# Substitutions in an antibody Fv against a DUF1330 protein

The target is a DUF1330 domain-containing protein from Chloroflexota.

Target sequence (residues cited without a prefix): MATVKAWYYSPEYTKLREIRQSASTGNLIFAEGIDPEPVRDKEPEAGGYVIADIEITDMDTYATYRAGVPDTIAAHGGRFLVRGAEGEPTEGDWAPKRVVVIEFESLERAKAWYHSPEYSELKKIRQTASSGNVIFAAGI

Starting Fv (heavy chain H:, light chain L:, each numbered sequentially): VH: EVQLQQPGPVLVKPGPSVKISCKASGFTFTSGYMHWVKQSHGKSLEWIGLVHPGNGGTYYNQQFKGKATLTVDTSSSTAYMDLNSLTSEDSAVYYCTRRGYLSLIFDVWGTGTTVTVSS VL: QIVLTQSPALMAASPGEKVTITCSVSSSDEVGLLHWYQQKSETSPKPWIYGTSKLASGVPVRFSGSGSGTSYSLTISSMEAEDAATYYCQQNDYHPVTFGGGTKLEIK

In silico complex, binder last:
Amino acid sequence: MATVKAWYYSPEYTKLREIRQSASTGNLIFAEGIDPEPVRDKEPEAGGYVIADIEITDMDTYATYRAGVPDTIAAHGGRFLVRGAEGEPTEGDWAPKRVVVIEFESLERAKAWYHSPEYSELKKIRQTASSGNVIFAAGI
Amino acid sequence: EVQLQQPGPVLVKPGPSVKISCKASGFTFTSGYMHWVKQSHGKSLEWIGLVHPGNGGTYYNQQFKGKATLTVDTSSSTAYMDLNSLTSEDSAVYYCTRRGYLSLIFDVWGTGTTVTVSS
Amino acid sequence: QIVLTQSPALMAASPGEKVTITCSVSSSDEVGLLHWYQQKSETSPKPWIYGTSKLASGVPVRFSGSGSGTSYSLTISSMEAEDAATYYCQQNDYHPVTFGGGTKLEIK
Repeated sequence: MATVKAWYYSPEYTKLREIRQSASTGNLIFAEGIDPEPVRDKEPEAGGYVIADIEITDMDTYATYRAGVPDTIAAHGGRFLVRGAEGEPTEGDWAPKRVVVIEFESLERAKAWYHSPEYSELKKIRQTASSGNVIFAAGI
Repeated sequence: EVQLQQPGPVLVKPGPSVKISCKASGFTFTSGYMHWVKQSHGKSLEWIGLVHPGNGGTYYNQQFKGKATLTVDTSSSTAYMDLNSLTSEDSAVYYCTRRGYLSLIFDVWGTGTTVTVSS
Repeated sequence: QIVLTQSPALMAASPGEKVTITCSVSSSDEVGLLHWYQQKSETSPKPWIYGTSKLASGVPVRFSGSGSGTSYSLTISSMEAEDAATYYCQQNDYHPVTFGGGTKLEIK
């Protein structure tokens, strides 16, 4: 967290940020990550990411989802980078309560996980116990 | 009857490898993940990793990465663990255990295989 | 990784005595549920308490589980001789899955 804020508020980036802000609108947050497991031997060249903004509406039911999901992610070669951190609003009004970022070796692997039979059952539990947005993003 | 059948005690020498089977019966093999656990004599349980019963996808505890290799033969409803480069530190009881996709716990435990690495 | 610290490591209780075993979690807020296994000599662990407070099938009602955050417990309201065993707490919210060091419970 300290390193990303040092960059964001640096004199060098501040000039570029002002240019971006004059030409665009949007939301920007900071979120605290976790130490990823497993440790990769080699970083993926073009990873696949699942990014979510989750608001829990039923804590007890959501806990069941939370307990079951790690096996499914691990079996598809994925790992959490952010797991439920509150987003710190930096630009705009977006203040997500629970930010999730999951990294897979590719977008194809991320989609295979999301649509797998075993995750599909857990997804139903998440959707009844929470609201929010879940998206895929390709890495570079 | 729901069970995970493992072989009985194995006595091996340091250096080579051993392969331990875990045969499922009484439940659908592909209805949960197969996990493996090590228990050294008189000590706690250590999680080794998991394997997907259909596609063979694995995840290892970092402590066992390179030591254990987990595989499945879906057609025979059997999981395997291969332990390589055996030392006395590998002497333990090894369990396979199943966790159903919606289960909160390891709901089926294997009979356990005692591996003794003679020094 | 999540470290589970059980206390005490070893204890004994007389028949009828109340027993409490604790499990402390190194991380809070992200461990939502804690589980307990009973293991007797020469046998596989058995599911005992799951989802923090739910009894596994066949577990006597004198057992209960409770806790949240970083502090969890297993309680026996009235010790019986058959309750002598080793009890392990476990979390599987995070990989690697981790177990507590165990509490060996003996009958006096």

All structures and outcomes are computed rather than measured, with changes in binding judged from each variant's predicted interface.

1. The first variant combines H:Y33D in CDR-H1 with H:L50Q in CDR-H2. In the starting design, which is the initial baseline, H:Y33 lies against D71, T72 and A75 and hydrogen-bonds to E118, while H:L50 touches D71 and A75. The variant ranks far lower and is discarded. It cannot be placed reliably on the target, so its contacts are unknown. Stripping nonpolar cover from A75 and bringing a carboxylate near D71 and E118 are both plausible causes.

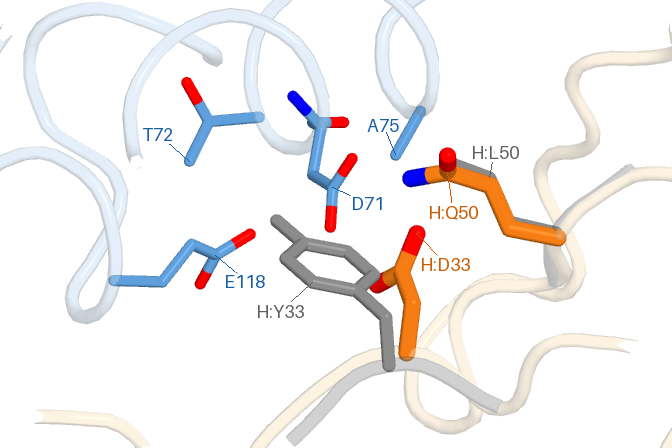
H:Y33D and H:L50Q laid onto the earlier design's pose, with old side chains in gray, new ones in orange, and target residues D71, T72, A75 and E118 in blue. Only one of the repeated predictions is pictured each time, with dashes for its possible hydrogen bonds; a bond that most other predictions lack is treated as absent in the text.

2. L:L33W in CDR-L1 is paired with L:D93G in CDR-L3. L:L33 rests on A63; L:D93 forms a salt bridge with R66, touches A67 and makes a backbone hydrogen bond to R83. The result is a large predicted loss, and the baseline stands. No dependable binding geometry emerges. Glycine cannot pair with the charge of R66, and tryptophan may be too bulky beside A63, but the two effects cannot be separated.

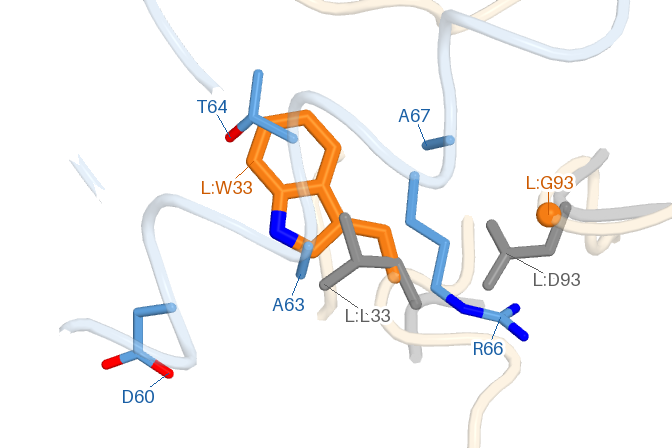
L:D93G and L:L33W with target residues D60, A63, T64, R66 and A67.

3. L:H95L replaces a CDR-L3 histidine that contacts P70 and D71 and hydrogen-bonds to the latter. Predicted binding is reduced, so the histidine stays. The variant's position on the target is uncertain. Leucine has no side-chain hydrogen-bond donor, which suggests that this baseline depends on a polar link from CDR-L3 to D71.

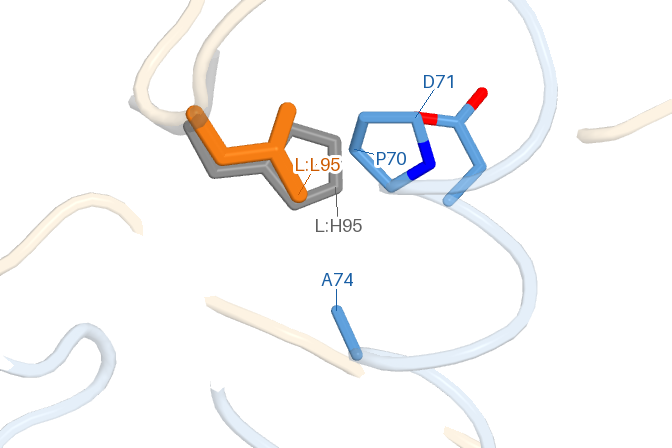
L:H95L with target residues P70, D71 and A74.

4. H:S103G removes the side chain of a CDR-H3 serine that has no consistent contact with the target. Predicted binding is essentially unchanged, and the substitution is not kept. Glycine does not engage the target either, so the serine hydroxyl probably contributes little.

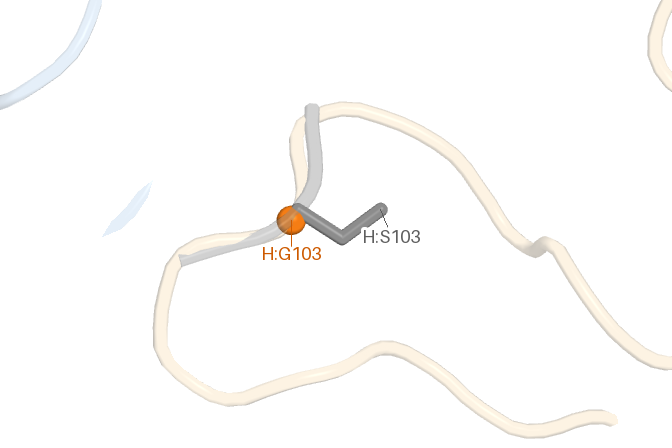
H:S103G, with no target residue near enough to be drawn.

5. L:N92H alters a CDR-L3 asparagine that only grazes A67 and P70. This variant ranks higher and becomes the baseline. L:H92 now hydrogen-bonds to D71, a carboxylate that the starting design already engages through H:H35, H:R99 and L:H95. The imidazole probably places a donor where the shorter amide could not.

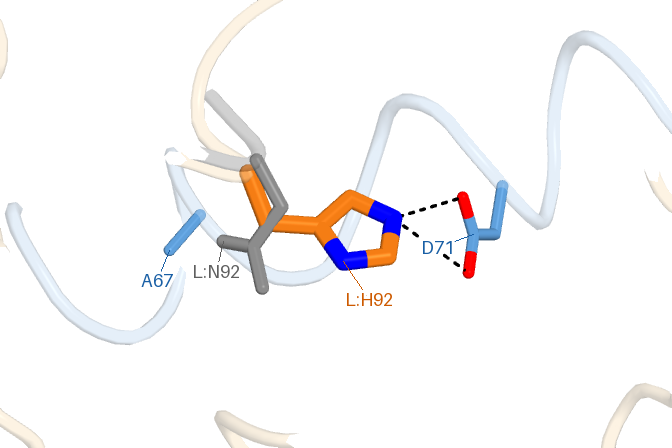
L:N92H with target residues A67 and D71.

6. H:S103G is applied to the baseline carrying L:H92, where the serine still lacks a steady partner on the target. The variant ranks about level, and the baseline is retained. Glycine adds no lasting contact, consistent with a position that plays little direct part in the interface.

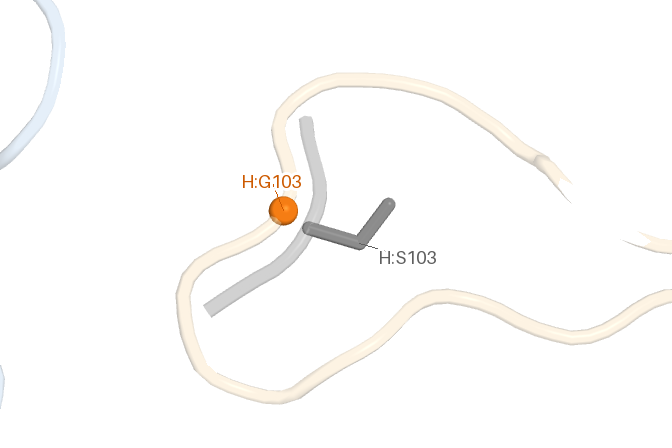
The H:S103G site, with no target residue in drawing range.

7. H:L104D in CDR-H3 accompanies L:Y94R in CDR-L3. H:L104 sits against T64 and A67, and L:Y94 hydrogen-bonds to R66 while leaning on R83. The pair is predicted to weaken binding and is dropped. H:D104 only brushes T64 and A67, and L:R94 brings positive charge close to R66 and R83. L:D93 gains a salt bridge with R83 but leaves A67, and the salt bridge from framework residue H:K65 to D41 disappears. Lost nonpolar contact and repulsion among the arginines could each contribute.

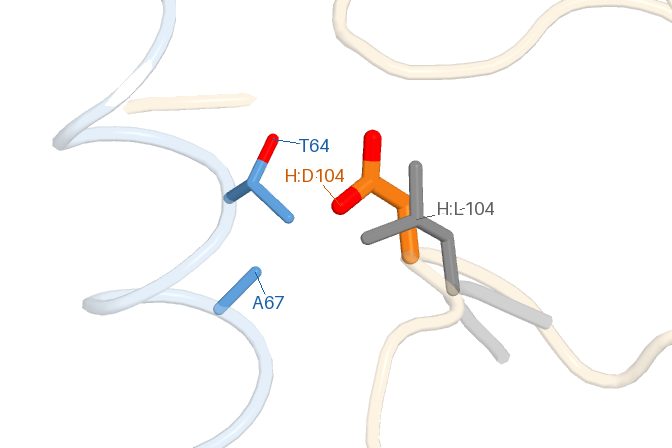
H:L104D with target residues T64 and A67.

8. L:H92F and L:H95Y put larger aromatic rings in place of the CDR-L3 histidines. Both histidines hydrogen-bond to D71, and L:H95 also lies against P70 and D71. The variant is predicted to bind far worse, leaving the baseline as it is. Its modelled placement is too uncertain to yield contacts. A likely explanation is that the loop loses its hold on D71, since phenylalanine has no donor and tyrosine carries its own much farther out.

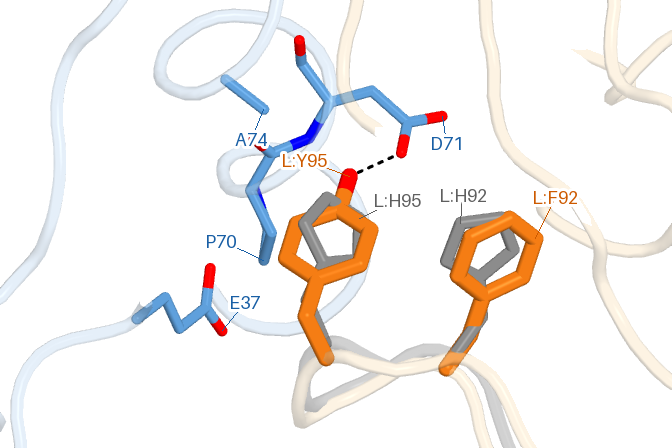
L:H95Y and L:H92F with target residues E37, P70, D71 and A74.

9. L:P96N replaces a CDR-L3 proline that makes no regular contact with the target. A large predicted loss follows, and the proline is kept. No trustworthy complex is obtained, and direct contacts do not explain the result. Proline restricts backbone rotation, so it may hold the preceding residues in the shape that meets R66, P70 and D71.

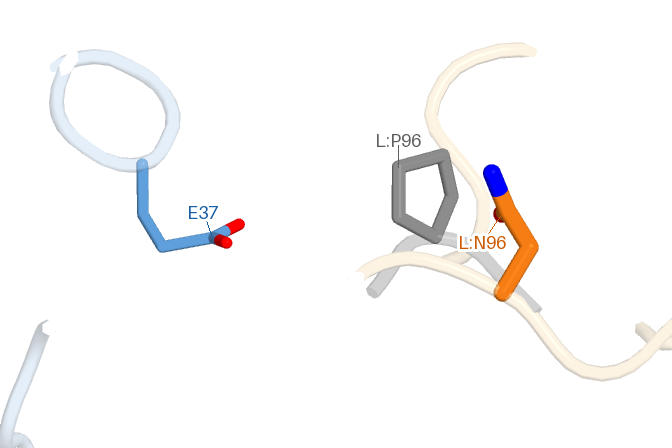
L:P96N with target residue E37.

10. L:V31L in CDR-L1 is combined with L:H95L. L:V31 has no persistent target contact, whereas L:H95 touches P70 and D71 and hydrogen-bonds to D71. Predicted binding is improved, and both substitutions enter the baseline. L:L95 rests on P70 without the hydrogen bond, and L:L31 has no settled contact in this model. L:H95L ranked lower in variant 3, but L:H92 now supplies a bond to D71, which may free L:95 to match the nonpolar ring of P70. An indirect contribution from L:V31L is also possible, so neither substitution can take sole credit.

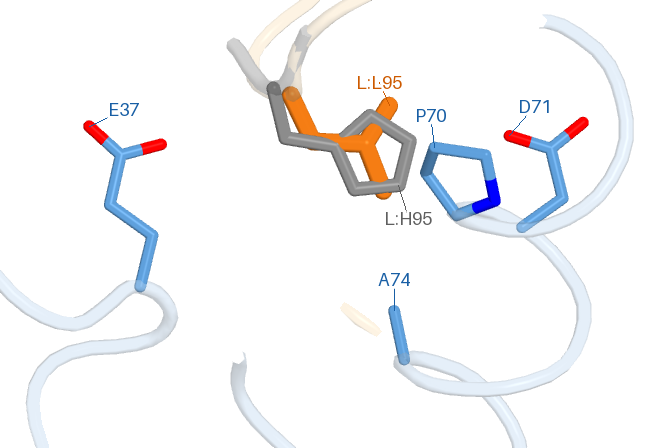
L:H95L with target residues E37, P70, D71 and A74.

11. H:S103G is made on this new baseline, in which the serine again has no stable target contact. There is no appreciable change in predicted binding, and serine remains. Glycine likewise finds no partner, suggesting that the side chain matters little here.

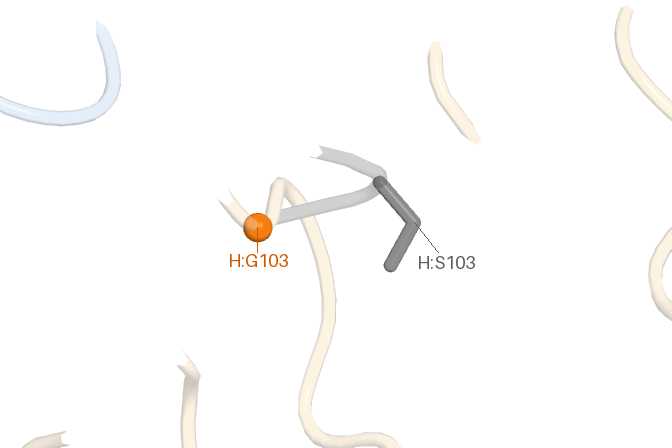
Close-up of H:S103G, with no target residue close enough to appear.

12. H:L104A shortens the leucine that lies across T64, A67 and G68. The variant ranks far lower and is set aside. Alanine keeps only a glancing contact with A67, and H:R99 loses its hydrogen bond to the A67 backbone. H:Y101 gains a hydrogen bond to the E121 backbone and a contact with I125, without making up the loss. The leucine probably both covers this stretch of helix and steadies CDR-H3 against it.

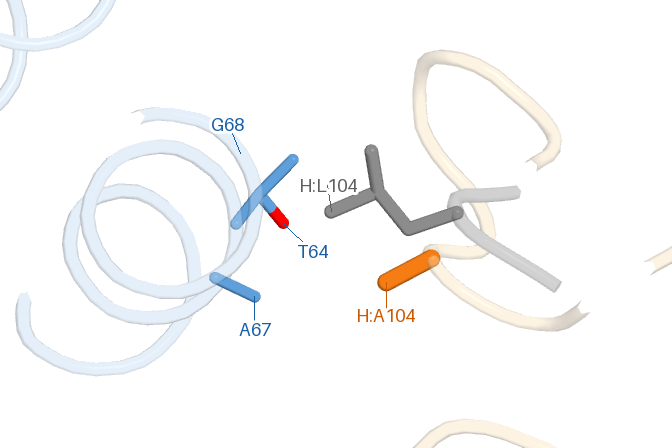
H:L104A with target residues T64, A67 and G68.

13. H:L104F is paired with L:Y94F. The leucine contacts T64, A67 and G68, and the tyrosine hydrogen-bonds to R66. Together they give a predicted loss, and neither is carried forward. H:F104 meets T64 and G68 but no longer A67, while L:F94 lies against E37 and R83 without the bond to R66. A flat ring may fit the helix less well than branched leucine, or the missing hydroxyl may matter; this variant does not distinguish the two.

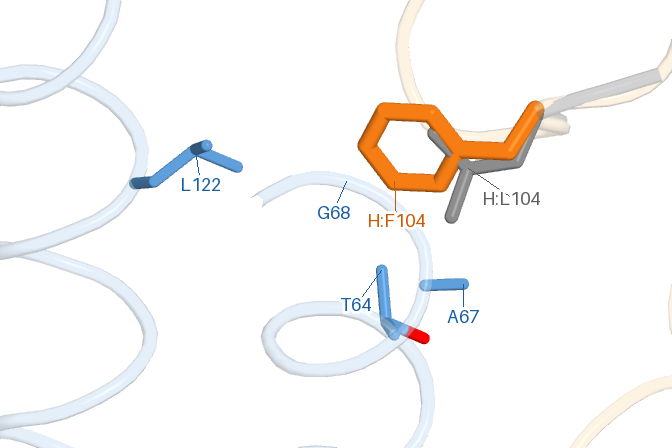
H:L104F with target residues T64, A67, G68 and L122.

14. H:S103G is joined by L:L34I in CDR-L1. Neither original residue touches the target consistently. The combination is predicted to strengthen binding and becomes the baseline. The new residues also lack steady contacts, but L:L31 gains a backbone hydrogen bond to R66 as L:Y94 loses its own bond to that arginine. H:S103G alone was neutral on the same baseline in variant 11, which points to L:L34I, by itself or together with the glycine. The β-branched isoleucine may shift CDR-L1 toward the target.

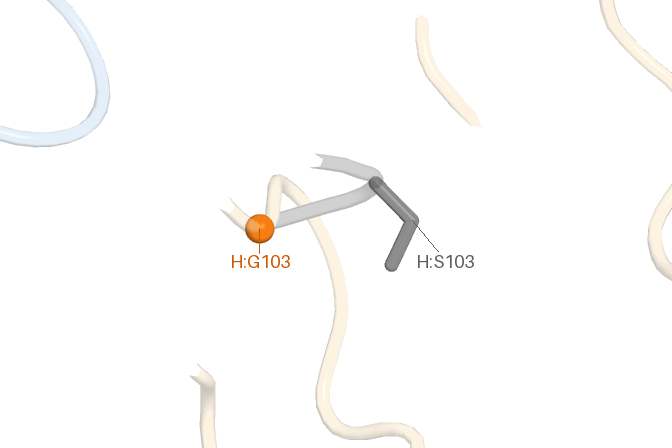
H:S103G in close-up, with no target residue within drawing distance.

15. L:H92M and L:Y94W both alter CDR-L3. L:H92 hydrogen-bonds to D71, and L:Y94 now only skims R66 and R83. Predicted binding is greatly reduced, so the baseline holds. L:M92 makes just slight contact with A67 and P70, and L:W94 settles against target residues I34 and R83. In CDR-L1, L:D29 loses a salt bridge with R66, L:L31 leaves I56, and L:E30 trades contact with M59 for a salt bridge with R98. L:D93 also gains contact with A67. The missing bond to D71 is a likely cost, and the bulky indole may additionally displace CDR-L1.

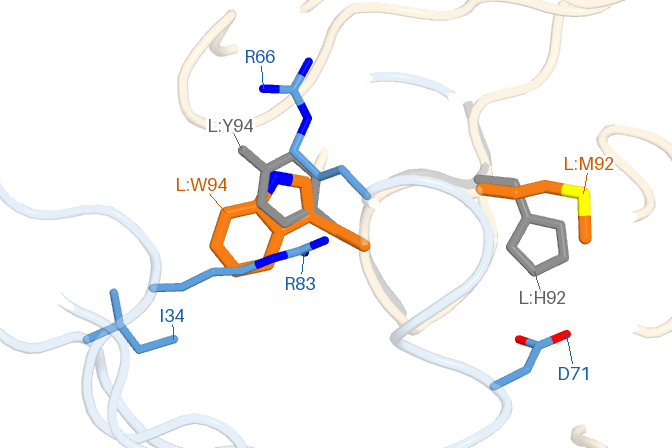
L:Y94W and L:H92M with target residues I34, R66, D71 and R83.

16. L:L31I is combined with L:Y94D. In the current baseline, L:L31 nestles among I56, M59, Y62, A63 and R66 and makes a backbone hydrogen bond to R66, while L:Y94 lightly touches R66 and R83. The variant is predicted to bind worse and is not adopted. L:I31 keeps M59, Y62 and R66 but loses I56, A63 and the hydrogen bond. L:D94 forms a salt bridge with R83, and L:H92 gains close contact with D71. A poorer fit of isoleucine in the largely nonpolar patch may outweigh the new charge pair, although the aspartate could carry a cost of its own.

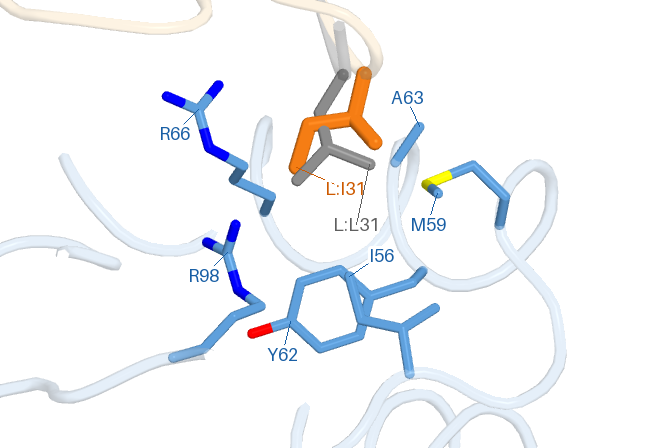
L:L31I with target residues I56, M59, Y62, A63, R66 and R98.

17. L:D29K reverses the charge of a CDR-L1 aspartate that forms a salt bridge with R66. It ranks lower, and the aspartate is retained. Lysine finds no steady partner, L:L31 loses I56, and L:E30 leaves M59 to pair with R98. The bridge to R66 probably provides attraction and also helps keep CDR-L1 over the nonpolar patch.

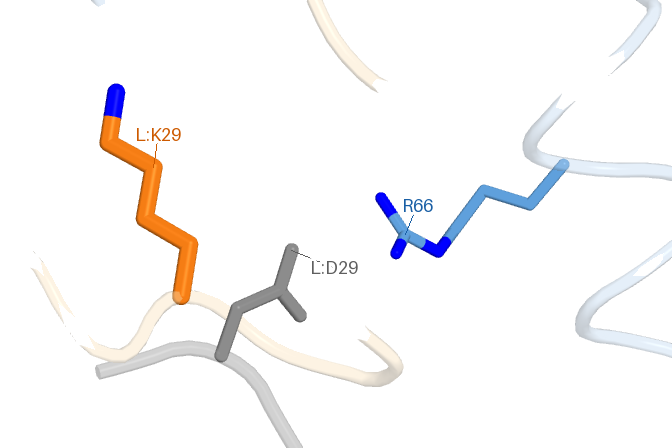
L:D29K with target residue R66.

The best design overall is variant 14, which carries H:S103G, L:V31L, L:L34I, L:N92H and L:H95L. It ranks far higher than the starting Fv, and its interface is predicted with confidence.

Final sequence: VH: EVQLQQPGPVLVKPGPSVKISCKASGFTFTSGYMHWVKQSHGKSLEWIGLVHPGNGGTYYNQQFKGKATLTVDTSSSTAYMDLNSLTSEDSAVYYCTRRGYLGLIFDVWGTGTTVTVSS VL: QIVLTQSPALMAASPGEKVTITCSVSSSDELGLIHWYQQKSETSPKPWIYGTSKLASGVPVRFSGSGSGTSYSLTISSMEAEDAATYYCQQHDYLPVTFGGGTKLEIK

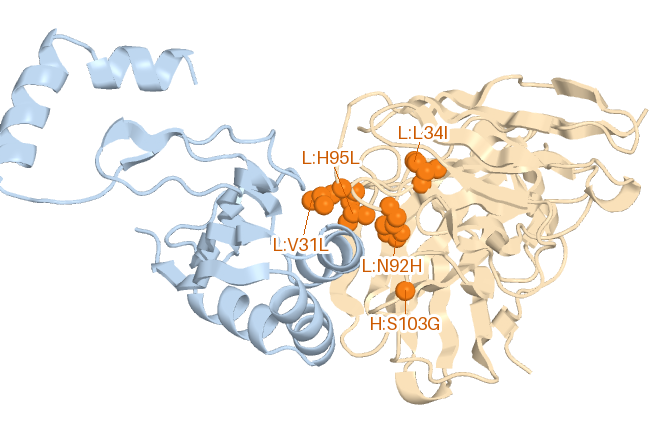
The whole final complex, with the target in pale blue, the binder in pale orange, and side chains that differ from the start as orange spheres.

The predictions favor a binder that surrounds D71 with hydrogen-bond donors and positive charge, here from H:H35, H:R99 and L:H92. With L:H92 in place, leucine at L:95 can cover P70. H:Y33, H:L50 and H:H52 cover A75, and the tyrosine and histidine also hydrogen-bond to E118. H:Y59, H:Y101 and H:L102 extend the modelled interface, although they, like H:H35, H:H52 and H:R99, were never varied.

Around R66, the predictions favor acidic side chains at L:29 and L:93. Leucine is the preferred residue among those tried at H:104, against T64, and it appears to suit L:31, against I56, M59, Y62 and A63. Residues without direct contacts also count: proline at L:96 and probably isoleucine at L:34 are favored, perhaps because they shape the loops.

The predictions argue most directly against shrinking H:104 to alanine, placing lysine at L:29 and exchanging L:P96 for asparagine. Every variant lacking histidine at both L:92 and L:95 also ranks lower. Paired substitutions give less specific warnings against small polar residues at H:33 and H:50, tryptophan at L:33 or L:94, and positive charge at L:94 beside R66 and R83.